# Sequence variation at the interface of a minibinder with a DUF4097 protein

The target was a DUF4097 domain-containing protein from Actinomycetes.

Target sequence: MPTFATPDPIAVTLTLTVADIRLRASERADTVITIGPRDPSNAKDVELAERTRTDFTDGRLEIHAPQPWRVLGPSRNAGALDIEIELPAGSAVHGEAWVADLHTTGDLGRCDFATSMGDLTVDRTGPAKLTTNSRVTAHRIGGTAEIKAAGAVRIDEIGGTTSIKNLNGSTQVGRVEGELTCRSANGDITIGSALAAVTATTSNGSISVDEIVRGDLTLKTANGHIEFGIRPGTAARLDVHTKFGRVRNSLDAADGPGESDEVATVTTRTSHGDIVIRRPEPRTTT

Starting binder sequence: MSFSVLLIAENDKERKEYYISMRDDDDDEEDFNEMFEFAVKDVFAKAYAYALAGFKIEKIEIEIN

A model of the two together, with the target as the first chain:
Amino acid sequence: MPTFATPDPIAVTLTLTVADIRLRASERADTVITIGPRDPSNAKDVELAERTRTDFTDGRLEIHAPQPWRVLGPSRNAGALDIEIELPAGSAVHGEAWVADLHTTGDLGRCDFATSMGDLTVDRTGPAKLTTNSRVTAHRIGGTAEIKAAGAVRIDEIGGTTSIKNLNGSTQVGRVEGELTCRSANGDITIGSALAAVTATTSNGSISVDEIVRGDLTLKTANGHIEFGIRPGTAARLDVHTKFGRVRNSLDAADGPGESDEVATVTTRTSHGDIVIRRPEPRTTT
Amino acid sequence: MSFSVLLIAENDKERKEYYISMRDDDDDEEDFNEMFEFAVKDVFAKAYAYALAGFKIEKIEIEIN
């Protein structure tokens, strides 16, 4: 169990094959690494762990598992690792794997991780690049982000310019404080509060925005409904069209920008579906 | 335009199916092509990962209409 003195945030590079990965960022001046077989009774997992190298130099931590083409004999099973790293808050992570679950807690400075399969669960980070054919979950992404997924995506808050591409599954974003571009093939897109520009497009699914506070929004689906609410006091210009559905607008005509500090422009399009425009329900939370 | 991508993989215990379908009635070919490219690259990366995990790859189908 290597321990390193790290008074400042570090840069972690993970080059893995099959792994369960837990990163715990906190206020600390050291880094503790635990690497082991996922199943200590599995000979392939034990062999993989024994052949995985760890190197720490000049604030850079590198963990390198043997690559499949160099570890394969007659067997195609490469084994699996369990990796736990406790490190300083603000540390950066760059990783790749073929099959990995990633779970982070605490504040990361950056989180870039790509895997073909496995769930990526991130607590709080600055900039991020997250790629998986499974789920992505994050509490907060505070910087520029690129997310590619093929399962459920849930992000509580985005603070920077964010691109989400989701092949199959729902996409939920709670609070949009940075510009959001979201493209989905199959799945619904749900946004809680929009405080910045949103472009959301799905081919098969519905789009819902609970509360539009400000910004230019473009919401499009081919097959599905679009529903959005305008915050009281936000003046909105609406450009709304459906080919084969109905438009229901519950807003009063007197909602102009008189004494309002907030302005929104909302463009919505669907081919097969209805468009519903409403007042959001009053909220007592942020 | 539309595309679909199907992957079927199995081992002695389970069968995995992965299916993506996308339809685009707009003339934004660049966005459709990018999503198609992502889906195609994704299915082959997923097939390789399944093979590393001991699955037999039964089928990969890619259709554009």

All structures and binding outcomes described here were computed, and none was tested by experiment.

## Contacts along the second strand and the helix

Round 1 combined p.Ile20Thr + p.Lys46Asn, and the modelled interaction stayed about the same. In the binder's second strand, Ile20 had rested against target Leu167, whereas threonine formed hydrogen bonds to that residue's backbone and to target Asn168. In the binder's helix, Asn46 hydrogen-bonded to and lay against target Asn133, whose backbone the lysine had engaged. New polar contacts may have offset the lost hydrophobic one, although the two mutations could not be assessed separately. The starting design remained the reference, the best design so far and the basis of the next round.

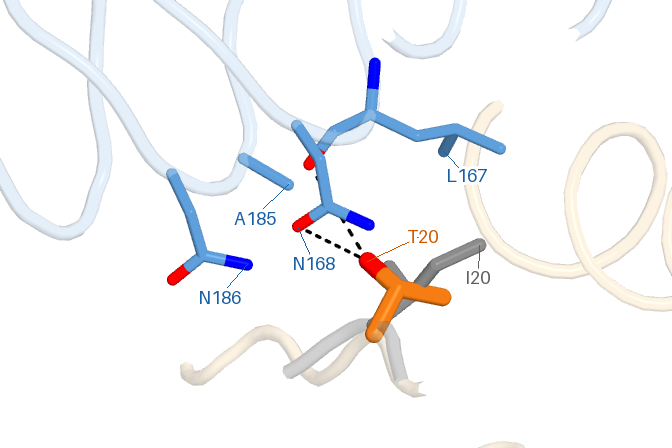
The p.Ile20Thr site near target Leu167 and Asn168, with the old side chain in gray, the new one in orange and target residues in blue. Each close-up shows one of several predicted models, with close polar atoms joined by dashes; the text goes by what most predictions agree on, which may be fewer bonds.

In round 2, p.Tyr48Arg left predicted binding essentially unchanged. The tyrosine, in the binder's helix, had only grazed target Trp98, and arginine made fuller contact with it. Arginine often sits favorably against aromatic rings, but the closer contact brought no evident advantage here, and the mutation was not retained.

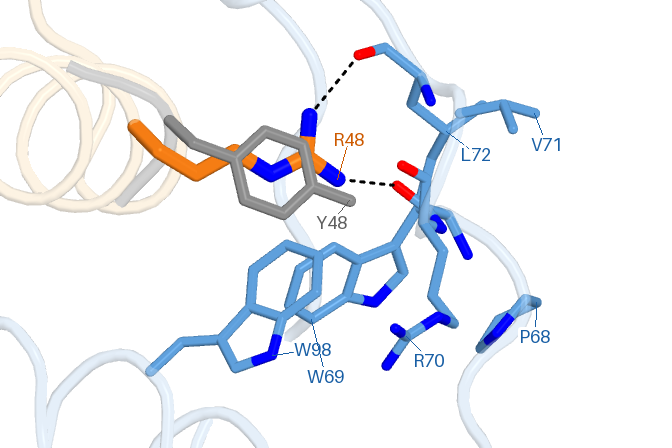
The p.Tyr48Arg site with target Trp98 and the stretch from Pro68 to Leu72.

Round 3 introduced p.Arg23Ile, which was predicted to boost binding. Both residues at this strand position made the same backbone hydrogen bond to target Ser203, so the local contacts did not explain the gain. One possibility was that isoleucine, a β-branched residue that favors extended conformations, steadied the strand. Elsewhere, binder Met35 gained contact with target Leu167, and binder Tyr48 settled against target Leu72 and hydrogen-bonded to its backbone. This variant became the reference.

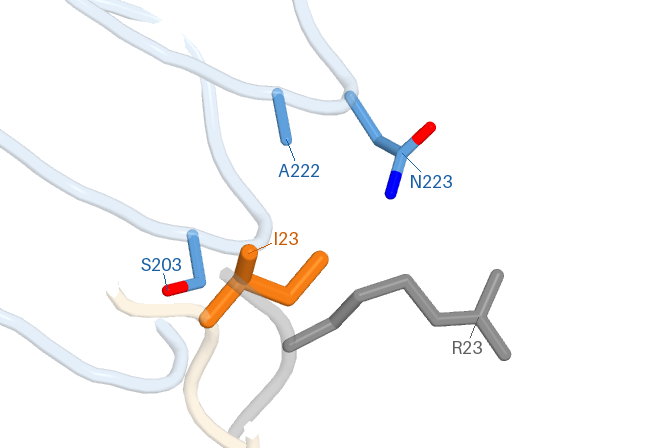
The p.Arg23Ile site beside target Ser203, Ala222 and Asn223.

With p.Met22Thr + p.Asp31Lys in round 4, the modelled interaction became far weaker. In the reference, Met22 of the binder's strand lay against target Arg183 and Ala185, and Asp31 of its helix formed a salt bridge with target Lys165. The variant could not be placed reliably on the target, so its contacts were unknown. Threonine would offer less hydrophobic reach, and lysine would bring positive charge to a basic patch. Either or both could have been responsible, and the pair was discarded.

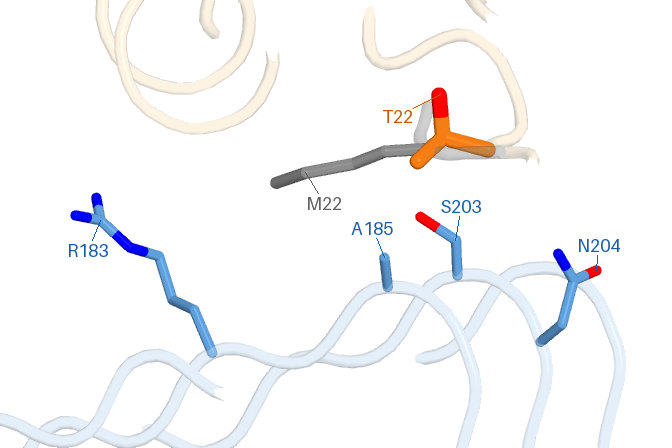
The p.Met22Thr site with target Arg183, Ala185, Ser203 and Asn204.

The variant of round 5, p.Ala39Pro, was expected to be a much weaker binder. Ala39 had pointed from the binder's helix onto target Leu167, and with proline no dependable bound arrangement emerged. Proline lacks the amide hydrogen needed for helical hydrogen bonding, so it probably distorted the helix where it met the target. Alanine was kept.

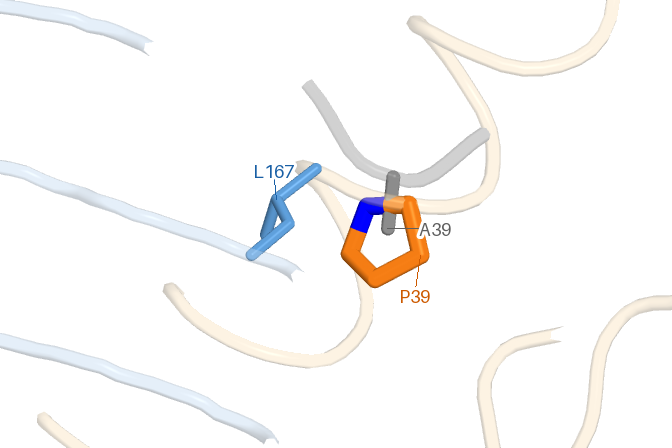
The p.Ala39Pro site opposite target Leu167.

In round 6, p.Ala49Phe made the modelled interaction stronger. Alanine at this position of the binder's helix had reached only target Met117, while phenylalanine touched both Met117 and target Val99. The ring presumably covered more of this hydrophobic patch, enough to outweigh the contacts that binder Leu52 lost with target Leu72 and Gly73. The new reference carried both Ile23 and Phe49.

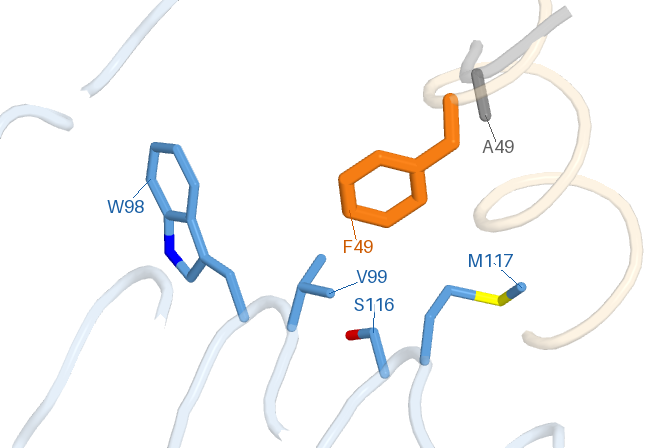
The p.Ala49Phe site among target Trp98, Val99, Ser116 and Met117.

## The surface around target Leu167 and Arg183

Round 7 tested p.Ala39Leu, which was predicted to diminish binding. Leucine still met target Leu167, as alanine had, but contacts shifted along the binder's strand. Ser21 lost a hydrogen bond to target Asn204 and Met22 left target Arg183 and Ala185, although Ile20 and Ile23 picked up contacts with target Asn168 and Ser203, respectively. Since leucine suits helices well, its bulk was the likelier problem, perhaps displacing the neighboring strand. The reference was unchanged.

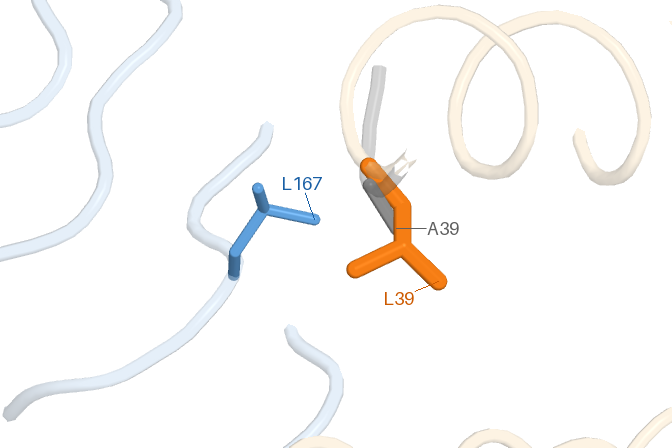
The p.Ala39Leu site facing target Leu167.

A weaker binder was also expected from p.Ile20Ser in round 8. Serine exchanged the isoleucine's hydrophobic contact with target Leu167 for a hydrogen bond to its backbone, and binder Tyr19 lost a backbone hydrogen bond to target Asn186. Threonine had been tolerated here in round 1, albeit in an earlier background and beside another mutation. The difference suggested that a hydroxyl group was acceptable, but that the bulk and β-branching shared by isoleucine and threonine helped to hold the strand in place. Ile20 stayed in the reference.

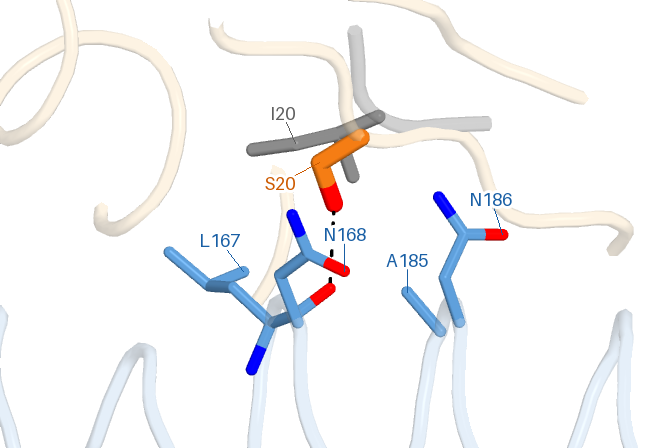
The p.Ile20Ser site with target Leu167, Asn168, Ala185 and Asn186.

Round 9 paired p.Ile20Val + p.Phe38Ser, and the modelled interaction weakened sharply. Valine in the binder's strand touched target Asn168 in place of Leu167. In the binder's helix, Phe38 had spanned target Lys148, Ala149 and Leu167, of which serine reached only Leu167. Removing the ring was chemically the more drastic change and a plausible cause, but this round could not apportion the effect. Neither mutation was carried forward.

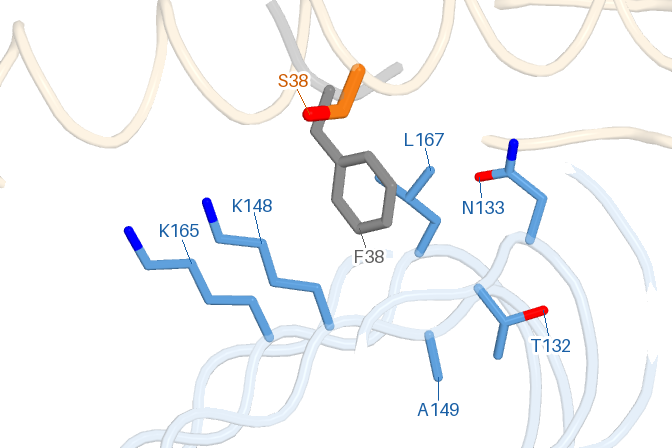
The p.Phe38Ser site with nearby target residues, including Lys148, Ala149, Lys165 and Leu167.

Predicted binding scarcely moved with p.Tyr18Leu + p.Glu61Lys in round 10. Binder Tyr18 had leaned on target Asn168, which leucine only brushed, and position 61, in the binder's third strand, had no persistent target contact with either charge. Binder Lys46 gained contact with target Met117, while binder Asp42 lost its hydrogen bond to target Asn133. The ring at position 18 thus appeared dispensable, at least in this pairing, and the reference was retained.

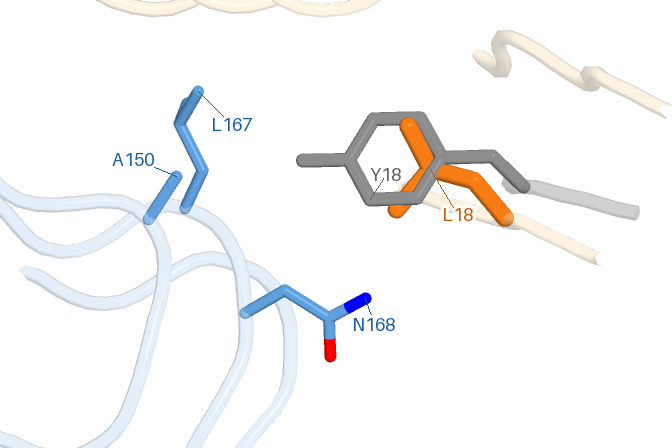
The p.Tyr18Leu site near target Ala150, Leu167 and Asn168.

In round 11, the p.Met22Leu variant was expected to bind about as well as the reference. Leucine preserved the methionine's contacts with target Arg183 and Ala185, suggesting that another hydrophobic side chain of similar size could serve on this part of the strand. The binder gained contacts from Ile23 to target Ala222 and from Tyr48 and Phe49 to target Trp98, but lost a hydrogen bond from Ser21 to target Asn204. With no net benefit, methionine was kept.

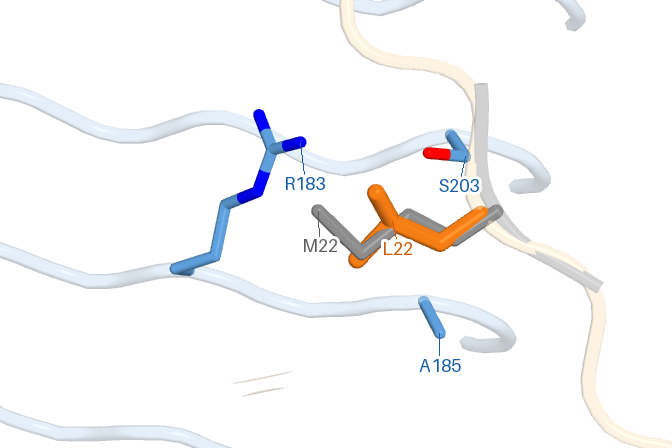
The p.Met22Leu site beside target Arg183, Ala185 and Ser203.

Round 12 examined p.Phe38Glu, which was predicted to diminish binding greatly. Like serine before it, glutamate kept contact with target Leu167 but lost Lys148 and Ala149. It also formed no salt bridge, despite the nearby target lysines. A lysine offers a hydrocarbon stem as well as a charged tip, and this site apparently favored a broad nonpolar partner over a complementary charge. The reference retained Phe38.

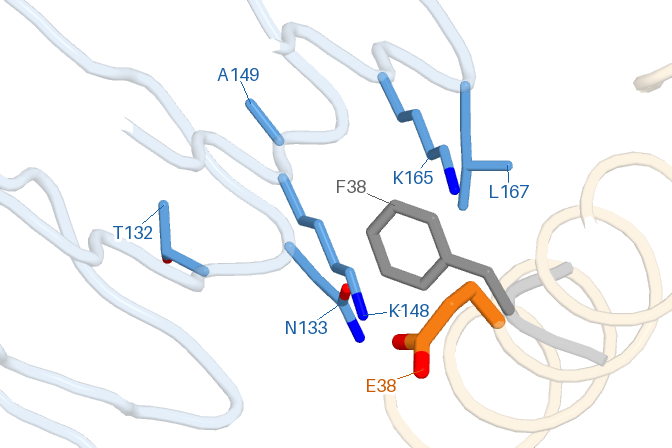
The p.Phe38Glu site amid target Thr132, Asn133, Lys148, Ala149, Lys165 and Leu167.

## The helix against the target's loops

The modelled interaction grew stronger in round 13 with p.Lys41Asn + p.Ala45Val, both in the binder's helix. Lys41 had made no lasting target contact, and asparagine only skimmed target Asn133. Ala45 had likewise been at the edge of contact with Asn133, whereas valine nestled against target Ser116 and Met117. Binder Leu52 also gained a backbone hydrogen bond to target Arg76, while binder Asp42 lost its hydrogen bond to target Asn133. Fuller hydrophobic coverage of Met117 was a reasonable explanation, but neither mutation was tested alone. Both entered the reference.

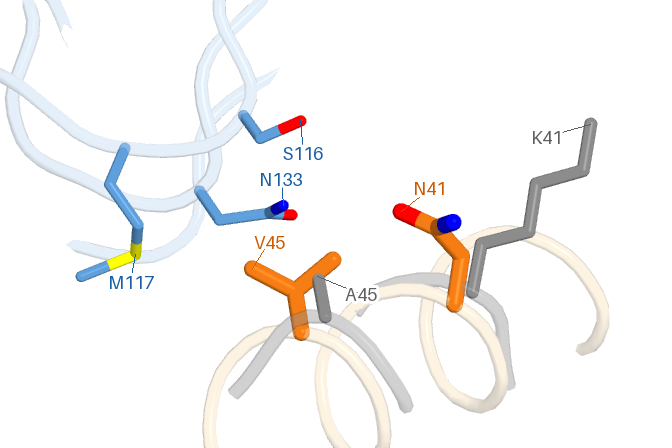
The p.Lys41Asn + p.Ala45Val sites with target Ser116, Met117 and Asn133.

Round 14 introduced p.Tyr48His, with no appreciable change in predicted binding. Binder Tyr48 by then lay along target Leu72, Gly73 and Pro74, hydrogen-bonding to the backbones of Gly73 and Pro74. Histidine kept only the bond to Pro74. Together with the neutral result for arginine, this suggested that the tyrosine's extensive loop contacts contributed less than their appearance implied. The reference stood.

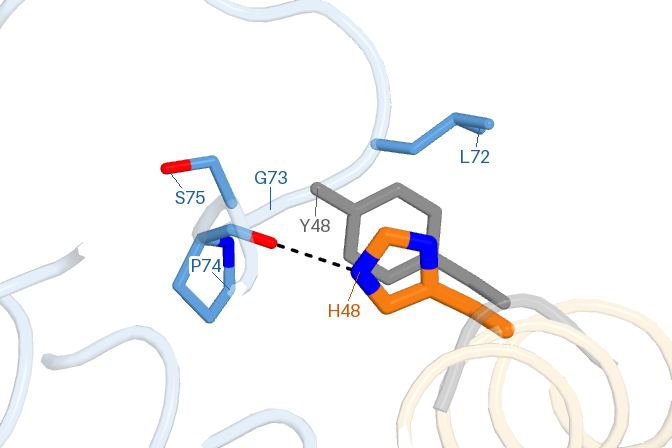
The p.Tyr48His site along target Leu72, Gly73, Pro74 and Ser75.

## The interface as a whole

The highest-ranked design was that of round 13, which carried p.Arg23Ile + p.Lys41Asn + p.Ala45Val + p.Ala49Phe. It was expected to be a far stronger binder than the starting design, and its interface was modelled with confidence.

Final binder sequence: MSFSVLLIAENDKERKEYYISMIDDDDDEEDFNEMFEFAVNDVFVKAYFYALAGFKIEKIEIEIN

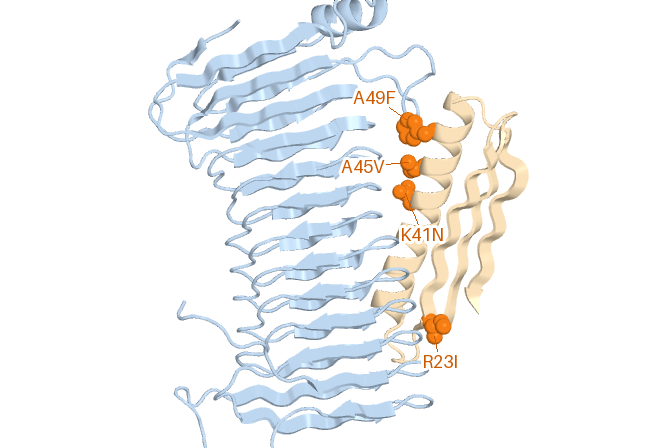
The whole final complex, with the target in pale blue, the binder in pale orange and side chains that differ from the start as orange spheres.

Overall, the predictions favored a binder that paired a strand with the target's loops and laid a largely hydrophobic helix face alongside it. Binder Tyr19, Ser21 and Ile23 made backbone hydrogen bonds to target Asn186, Asn204 and Ser203, respectively. Along this strand, isoleucine was preferred to arginine at position 23 and to serine at position 20, while methionine and leucine served similarly at position 22. On the helix, the favored residues were phenylalanine at 38 and a small alanine at 39, both against target Leu167, and phenylalanine at 49 over target Val99 and Met117. Valine at 45, assessed only with asparagine at 41, extended that nonpolar face.

Binder Asp26, Asp31 and Glu34 complemented the basic surface formed by target Lys148, Lys165, Arg183 and Lys220, although their individual contributions were not isolated. Binder positions 18, 48 and 61 tolerated the alternatives tried. The predictions argued against proline or added bulk at position 39, replacing the ring at 38 with an acidic or probably a small polar side chain, and combining a short polar residue at 22 with a positive charge at 31.